# Designing a nanobody against a Mut7-C RNAse domain protein

How can a nanobody grip a stretch of beta sheet where charged, polar and nonpolar side chains lie close together? Hydrophobic contact needs a close fit, while any polar group buried along the way needs a partner to replace its water. That is the problem posed by this site on a Mut7-C RNAse domain-containing protein from an unclassified Hydrogenophaga. All structures and changes in binding described here are computed predictions, with no measurement to confirm them.

Target: MNATPESTAPTEPSPLCEPCQGIQRNWRGAPGHPELQQGKHRKELRGEVQVTITGYFCDRCGAHWHYTNDKTNQRAGWSLAPK

Starting nanobody: DVQLQASGGGSVQAGGSLRLSCVASQNIDEFSTMGWYRQVPGSQRERVALIKDGRITYAGSVEGRFTISRDNAKNSIYLQMNNLKPEDSAVYYCRAIGFDEYWGQGTQVTVSS

The two are predicted to dock like this:
Amino acid sequence: MNATPESTAPTEPSPLCEPCQGIQRNWRGAPGHPELQQGKHRKELRGEVQVTITGYFCDRCGAHWHYTNDKTNQRAGWSLAPK
Amino acid sequence: DVQLQASGGGSVQAGGSLRLSCVASQNIDEFSTMGWYRQVPGSQRERVALIKDGRITYAGSVEGRFTISRDNAKNSIYLQMNNLKPEDSAVYYCRAIGFDEYWGQGTQVTVSS
Repeated sequence: MNATPESTAPTEPSPLCEPCQGIQRNWRGAPGHPELQQGKHRKELRGEVQVTITGYFCDRCGAHWHYTNDKTNQRAGWSLAPK
Repeated sequence: DVQLQASGGGSVQAGGSLRLSCVASQNIDEFSTMGWYRQVPGSQRERVALIKDGRITYAGSVEGRFTISRDNAKNSIYLQMNNLKPEDSAVYYCRAIGFDEYWGQGTQVTVSS
């Protein structure tokens, strides 16, 4: 199989490593995993609330994650960075 | 647009030394993490040495032989590699992590037994 840029197939997700696949997305307080390298954060205004978004980069599979720290939104937390 | 330029690779015999350099196009104070990774064709890229917020860590296989350092005035990091072994042969990449991550183009290190 040739490389697929988006890593999308009818049933196949992107080529995340097992630790990244185990990250619970969009749930505040969910843990990451030890091979994520923490980057710097940015602040962003969402409505009236200022949230902190931190970049994380997996050493194993290269995935780029964001962690959104928004205490007013239980569905914040981990998401894959838009690309 | 951040650019990282890695250099200093080459061929040496086992037991020799090399010094790698990585120059960033921006002030390296903007990064929380900089470091070196290496890759042999067909294998995953592996961490060699990192400076993260002033703390230095090494892969076990290179500890005691490699030294990472930082020169803010030159927007550079370095990897001093001593007592090189054939298993250190790889393309070495520098990496910088701020809010986004950046990689250099790599520099080849070849160690002959």

Numbering runs sequentially along each chain, not by an antibody scheme. Mutations are always in the binder, and each mutant is made from and compared with the working design, the best so far.

## CDR1 and the target's Lys40

F31E replaces a CDR1 phenylalanine that only grazes the target's Lys40. The change is expected to hurt, and no reliable binding mode emerges. So little contact does not explain the loss, though the ring may help shape the loop.

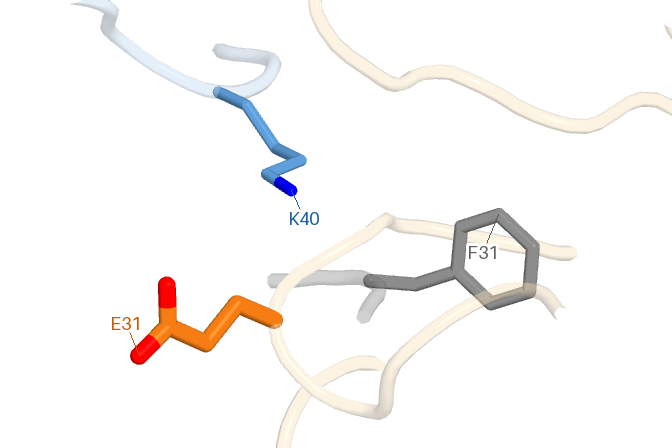
F31E near Lys40, with the old side chain in gray, the new one in orange and target residues in blue. Each close-up shows one of several predicted models, with close polar atoms joined by dashes; some don't hold up in repeat predictions, and the text doesn't count them.

E30D shortens a residue whose backbone hydrogen-bonds to the target's Lys40, while R95N removes a CDR3 salt bridge to the target's Asp59. This mutant is a poorer predicted binder. Its placement is uncertain, and either mutation could be responsible.

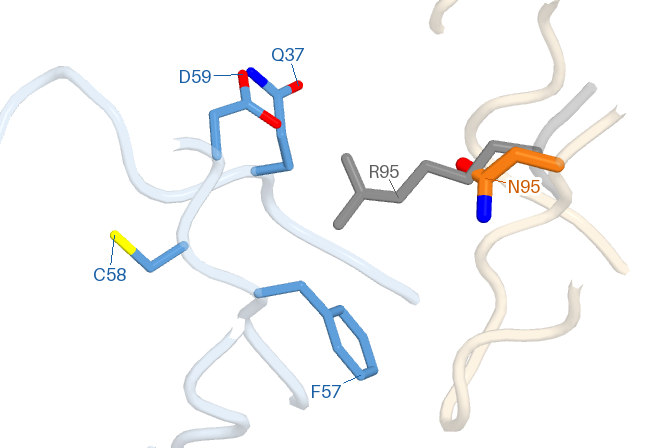
R95N beside the target's Gln37, Phe57, Cys58 and Asp59.

## CDR3 and the surface around the target's Phe57

E30T, I97L and E101P come together. Glu30 makes the backbone bond to the target's Lys40, Ile97 rests against its Gln37 and Phe57, and Glu101 also meets Phe57. The combination is expected to help and becomes the working design.

Leu97 now reaches the target's Gly39 as well, and Pro101 adds its His64. The binder's Ser32, Arg95 and Phe99 gain contact with Gly39, Phe57 and Thr54 respectively, although positions 29 and 30 lose their backbone bonds to Lys40. Proline plausibly suits an aromatic neighbor better than a carboxylate does, but the credit cannot be divided.

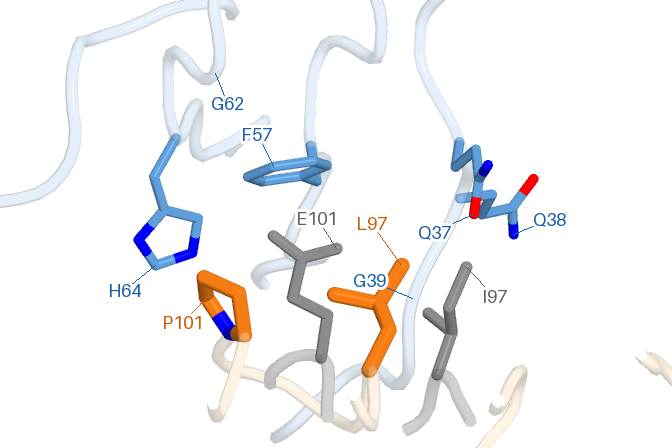
I97L and E101P among the target's Gln37, Gly39, Phe57 and His64.

T33V alters a residue with no steady target contact, and L97S replaces the leucine spanning the target's Gln37, Gly39 and Phe57. Predicted binding falls sharply, with no dependable model of the complex. A small, polar serine probably leaves that surface uncovered, though Val33 may contribute.

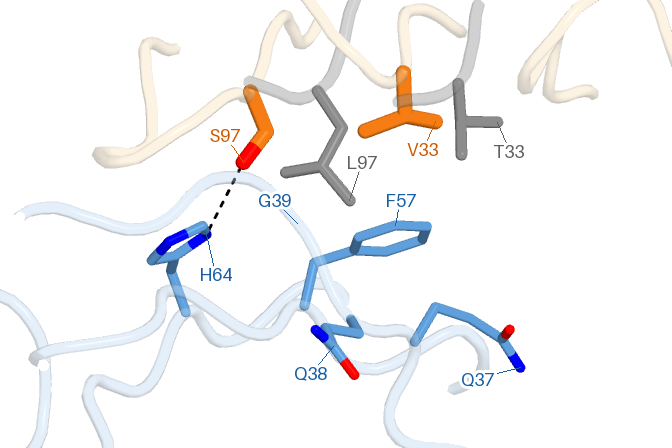
L97S and T33V with the target's Gln37, Gly39 and Phe57.

## The strand from the target's Lys40 and its neighbors

D29N changes a residue in light contact with the target's Lys40, and G98N adds a side chain where the binder pairs with Lys40 backbone to backbone. The result is a far poorer predicted binder that cannot be placed with confidence. Such a close approach may depend on glycine's small size or flexibility, although G98N is not tested alone.

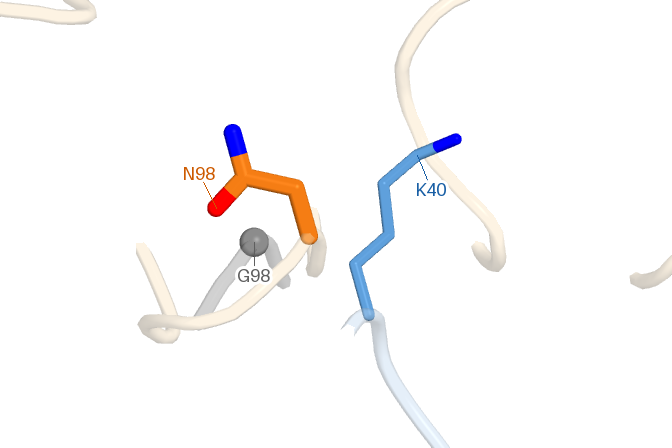
G98N next to the target's Lys40.

L50Y enlarges a CDR2 residue that brushes the target's Gln37 and Asp59. It comes with F99Y, at a ring nestled among the target's Lys40, His41, Arg42, Ile53, Thr54, Gly55 and His66, with a backbone bond to His64. The pair is expected to hurt and leaves the docking unresolved. The added hydroxyl at 99 may lack room or a partner, or Tyr50 may interfere.

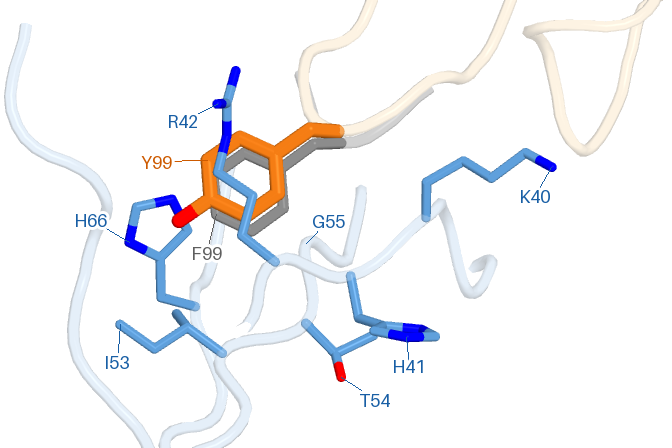
F99Y amid the target's His41, Arg42, Ile53 and His66.

T33V, still at a noncontacting position, joins F99L in that pocket and D100E, which lengthens a residue lying against the target's His64. This is a much poorer predicted binder, with no trustworthy interface to inspect. Losing the broad aromatic face is one plausible cause among the three changes.

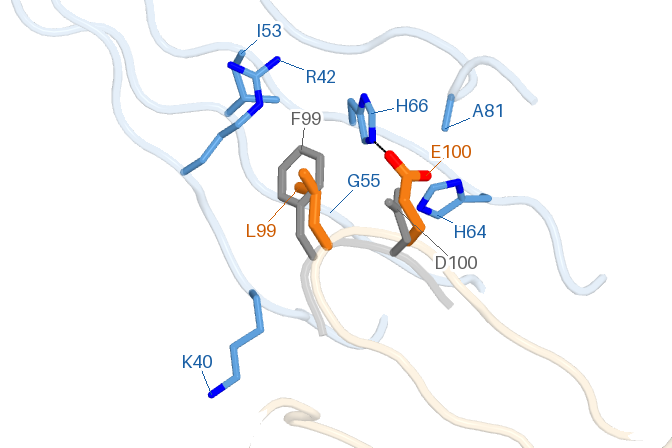
F99L and D100E near the target's Arg42, Ile53, His64 and His66.

## From the target's Asp59 to Gly39

T33A trims the noncontacting threonine, while R95Q replaces the arginine that touches the target's Phe57 and pairs with its Asp59. Predicted binding is about the same, and the working design stays. Ala33 makes no steady contact, and Gln95 keeps Phe57 without the salt bridge. That charge pair therefore seems dispensable, perhaps because water competes for it.

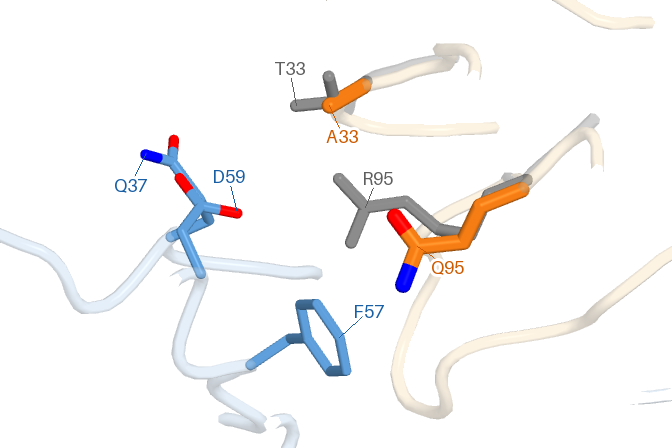
R95Q and T33A with the target's Gln37, Phe57 and Asp59.

S32A removes a hydroxyl from a residue that hydrogen-bonds to the backbone of the target's Gln38 and touches Gly39. R55G removes a CDR2 side chain with no steady contact. Together they give a better predicted binder, and both are carried forward. Ala32 sits against the target's Gly39 and Lys40, while Gly55 remains out of contact. A methyl may fit this strand more comfortably than a hydroxyl, but an indirect effect of the glycine is also possible.

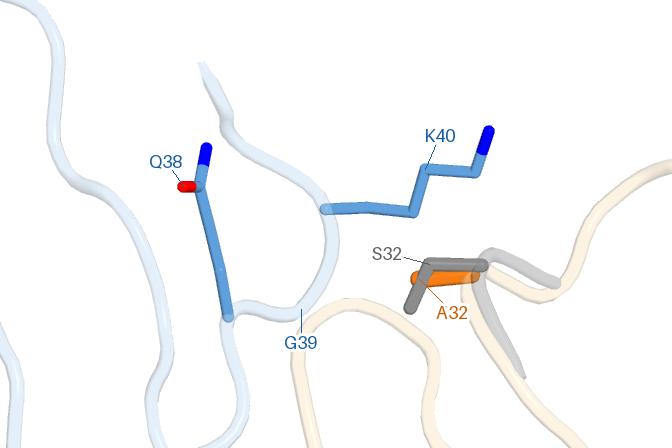
S32A alongside the target's Gln38, Gly39 and Lys40.

## The pocket between the target's Arg42 and His66

T30K puts a positive charge where threonine skims the target's Lys40, and F99W enlarges the ring in the pocket. These mutations are expected to hurt. Lys30 stays marginal, and Trp99 keeps the target's His41, Arg42, Ile53 and His66 but loses Thr54, Gly55 and the bond to His64.

The binder shifts, gaining contacts to the target's Gln38 and Gln37 through Thr33 and Leu50. Meanwhile Leu97 leaves the target's Gly39, and Asp100 and Pro101 leave His64. The indole may be too large to let CDR3 settle.

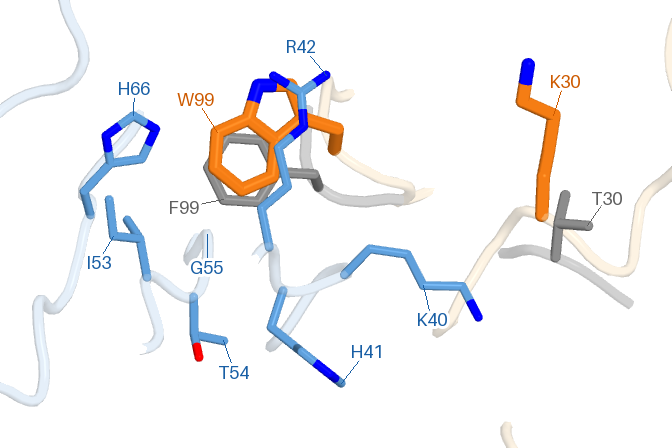
F99W and T30K with the target's Lys40, His41, Arg42, Ile53 and His66.

T33R extends a residue now just touching the target's Gln37. L97V shortens the side chain over its Gln37, Gly39 and Phe57, and F99L removes the pocket ring. Predicted binding weakens.

In the shifted complex, the binder's Arg33 and Lys52 form salt bridges to Asp59, which its Tyr37 releases. Val97 retains only the target's Phe57, and Leu99 loses His41 and Gly55 while gaining a backbone bond to His66. The new polar contacts apparently cannot make up for the poorer fit.

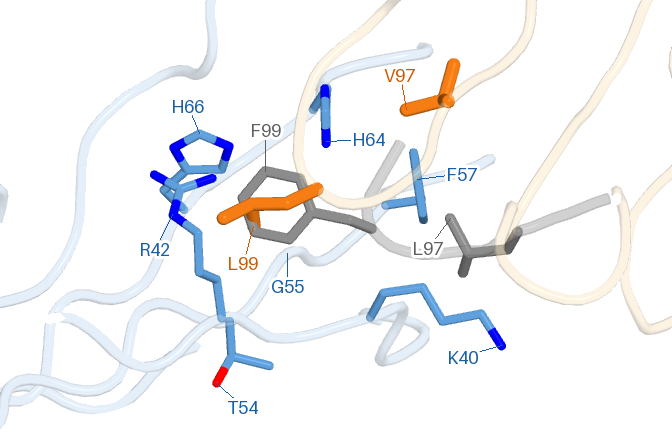
F99L and L97V near the target's Arg42, Thr54, Phe57 and His66.

F31W, A32F and F99W add bulk at the glancing contact with the target's Lys40, against its Gly39 and Lys40, and in the pocket, respectively. The mutant is expected to hurt badly, and no convincing complex forms in the model. Crowding is a likely reason, though no single ring can be blamed.

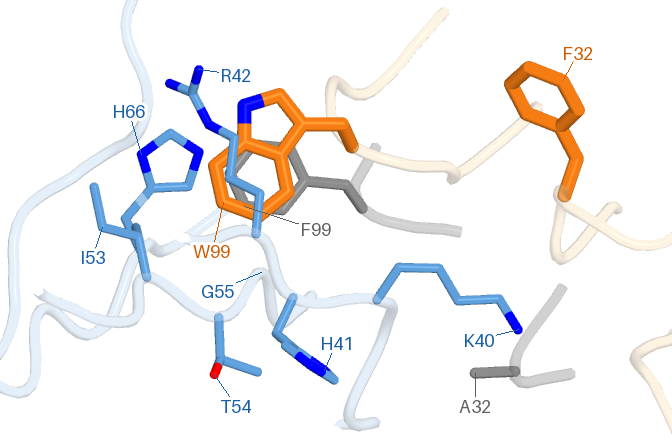
F99W and A32F by the target's Lys40, His41, Arg42 and His66.

## The ends of CDR3 and the target's Gln37

R95Y exchanges the arginine paired with the target's Asp59 for an aromatic residue. On its own it is expected to help, and it enters the working design. Tyr95 lies against the target's Gln37 and Phe57 and hydrogen-bonds to Gln37. A ring carrying a hydroxyl appears well matched to this adjoining aromatic and amide pair.

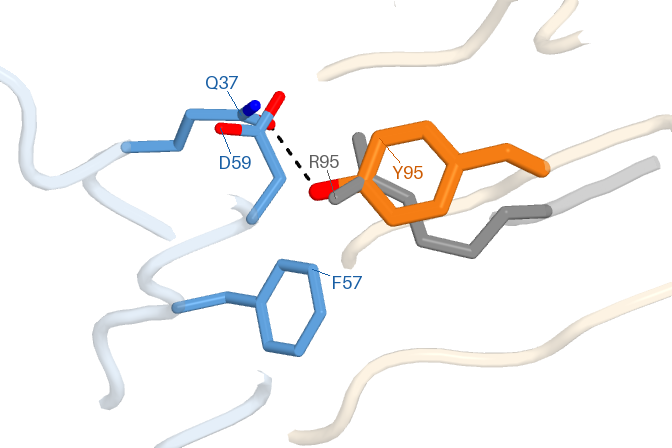
R95Y with the target's Gln37, Phe57 and Asp59.

F99Y adds a hydroxyl to the pocket ring, and P101N replaces the proline resting on the target's Phe57 and His64. A far poorer predicted binder results, its position undetermined. Both mutations add polarity at close contacts, and losing proline may also loosen the loop.

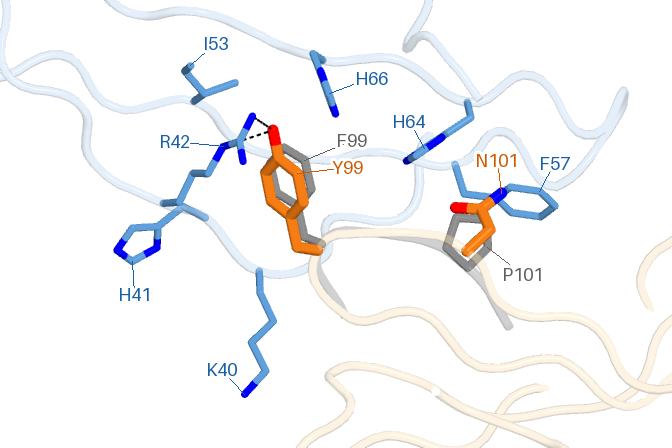
F99Y and P101N among the target's Arg42, Ile53, Phe57, His64 and His66.

Y95H puts a smaller ring in place of the tyrosine that engages the target's Gln37 and Phe57. The swap is expected to hurt. His95 keeps only Phe57, and as the binder moves, its Tyr37 also loses a hydrogen bond to Gln37, although its Lys52 gains one. Histidine probably lacks the reach to serve both target residues.

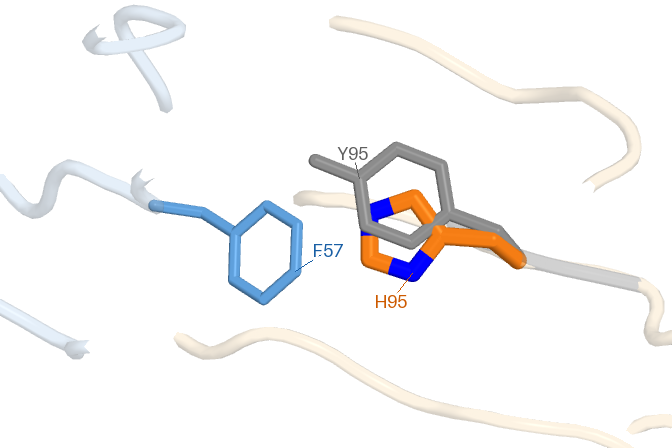
Y95H beside the target's Phe57, with the old binder laid onto the new pose.

T33L enlarges the residue at the fringe of the target's Gln37, while Y95T removes the ring contacting Gln37 and Phe57. This too is a poorer predicted binder. Leu33 meets Gln37, but Thr95 has no steady contact, and the displaced binder again loses the bond from its Tyr37 to Gln37. Threonine seems too short to stand in for tyrosine.

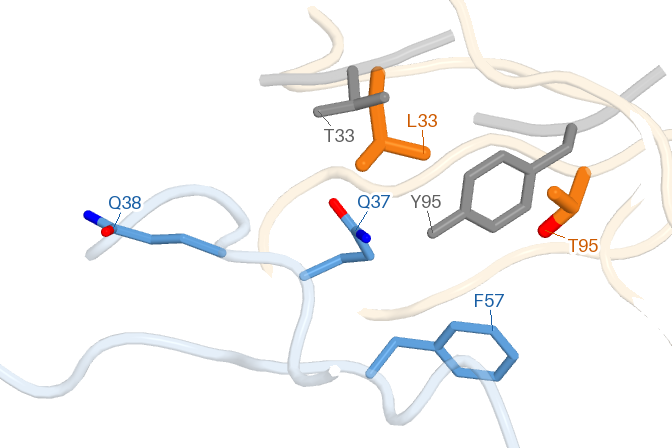
Y95T and T33L near the target's Gln37, Gln38 and Phe57.

## What the target wants

The best design carries E30T, S32A, R55G, R95Y, I97L and E101P. It is a far better predicted binder than the start, with a confidently modelled interface.

Final nanobody: DVQLQASGGGSVQAGGSLRLSCVASQNIDTFATMGWYRQVPGSQRERVALIKDGGITYAGSVEGRFTISRDNAKNSIYLQMNNLKPEDSAVYYCYALGFDPYWGQGTQVTVSS

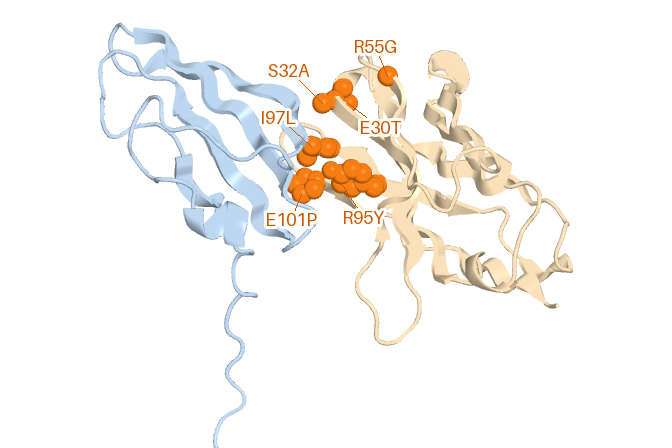
The final complex, with the target in pale blue, the binder in pale orange and side chains that differ from the start as orange spheres.

The predictions favor an interface carried by CDR3. Tyr95 offers a ring and a hydroxyl to the target's Gln37 and Phe57, and Leu97 covers the surface across to Gly39. Gly98 pairs with the backbone of Lys40, Phe99 fills the pocket lined by His41, Arg42, Ile53 and His66, and Asp100 and Pro101 rest against His64. Around this core, the binder needs little more than a methyl at 32, while its framework Tyr37 and Arg47 engage Asp59 and its Trp103 meets Phe57.

The predictions disfavor an acid at 31, histidine at 95, and trading close fit for extra salt bridges. They also argue against shrinking Leu97, enlarging Ala32 or Gly98, making position 101 polar, or replacing Phe99 with tyrosine, leucine or tryptophan, though these cautions rest on mutants with several changes at once.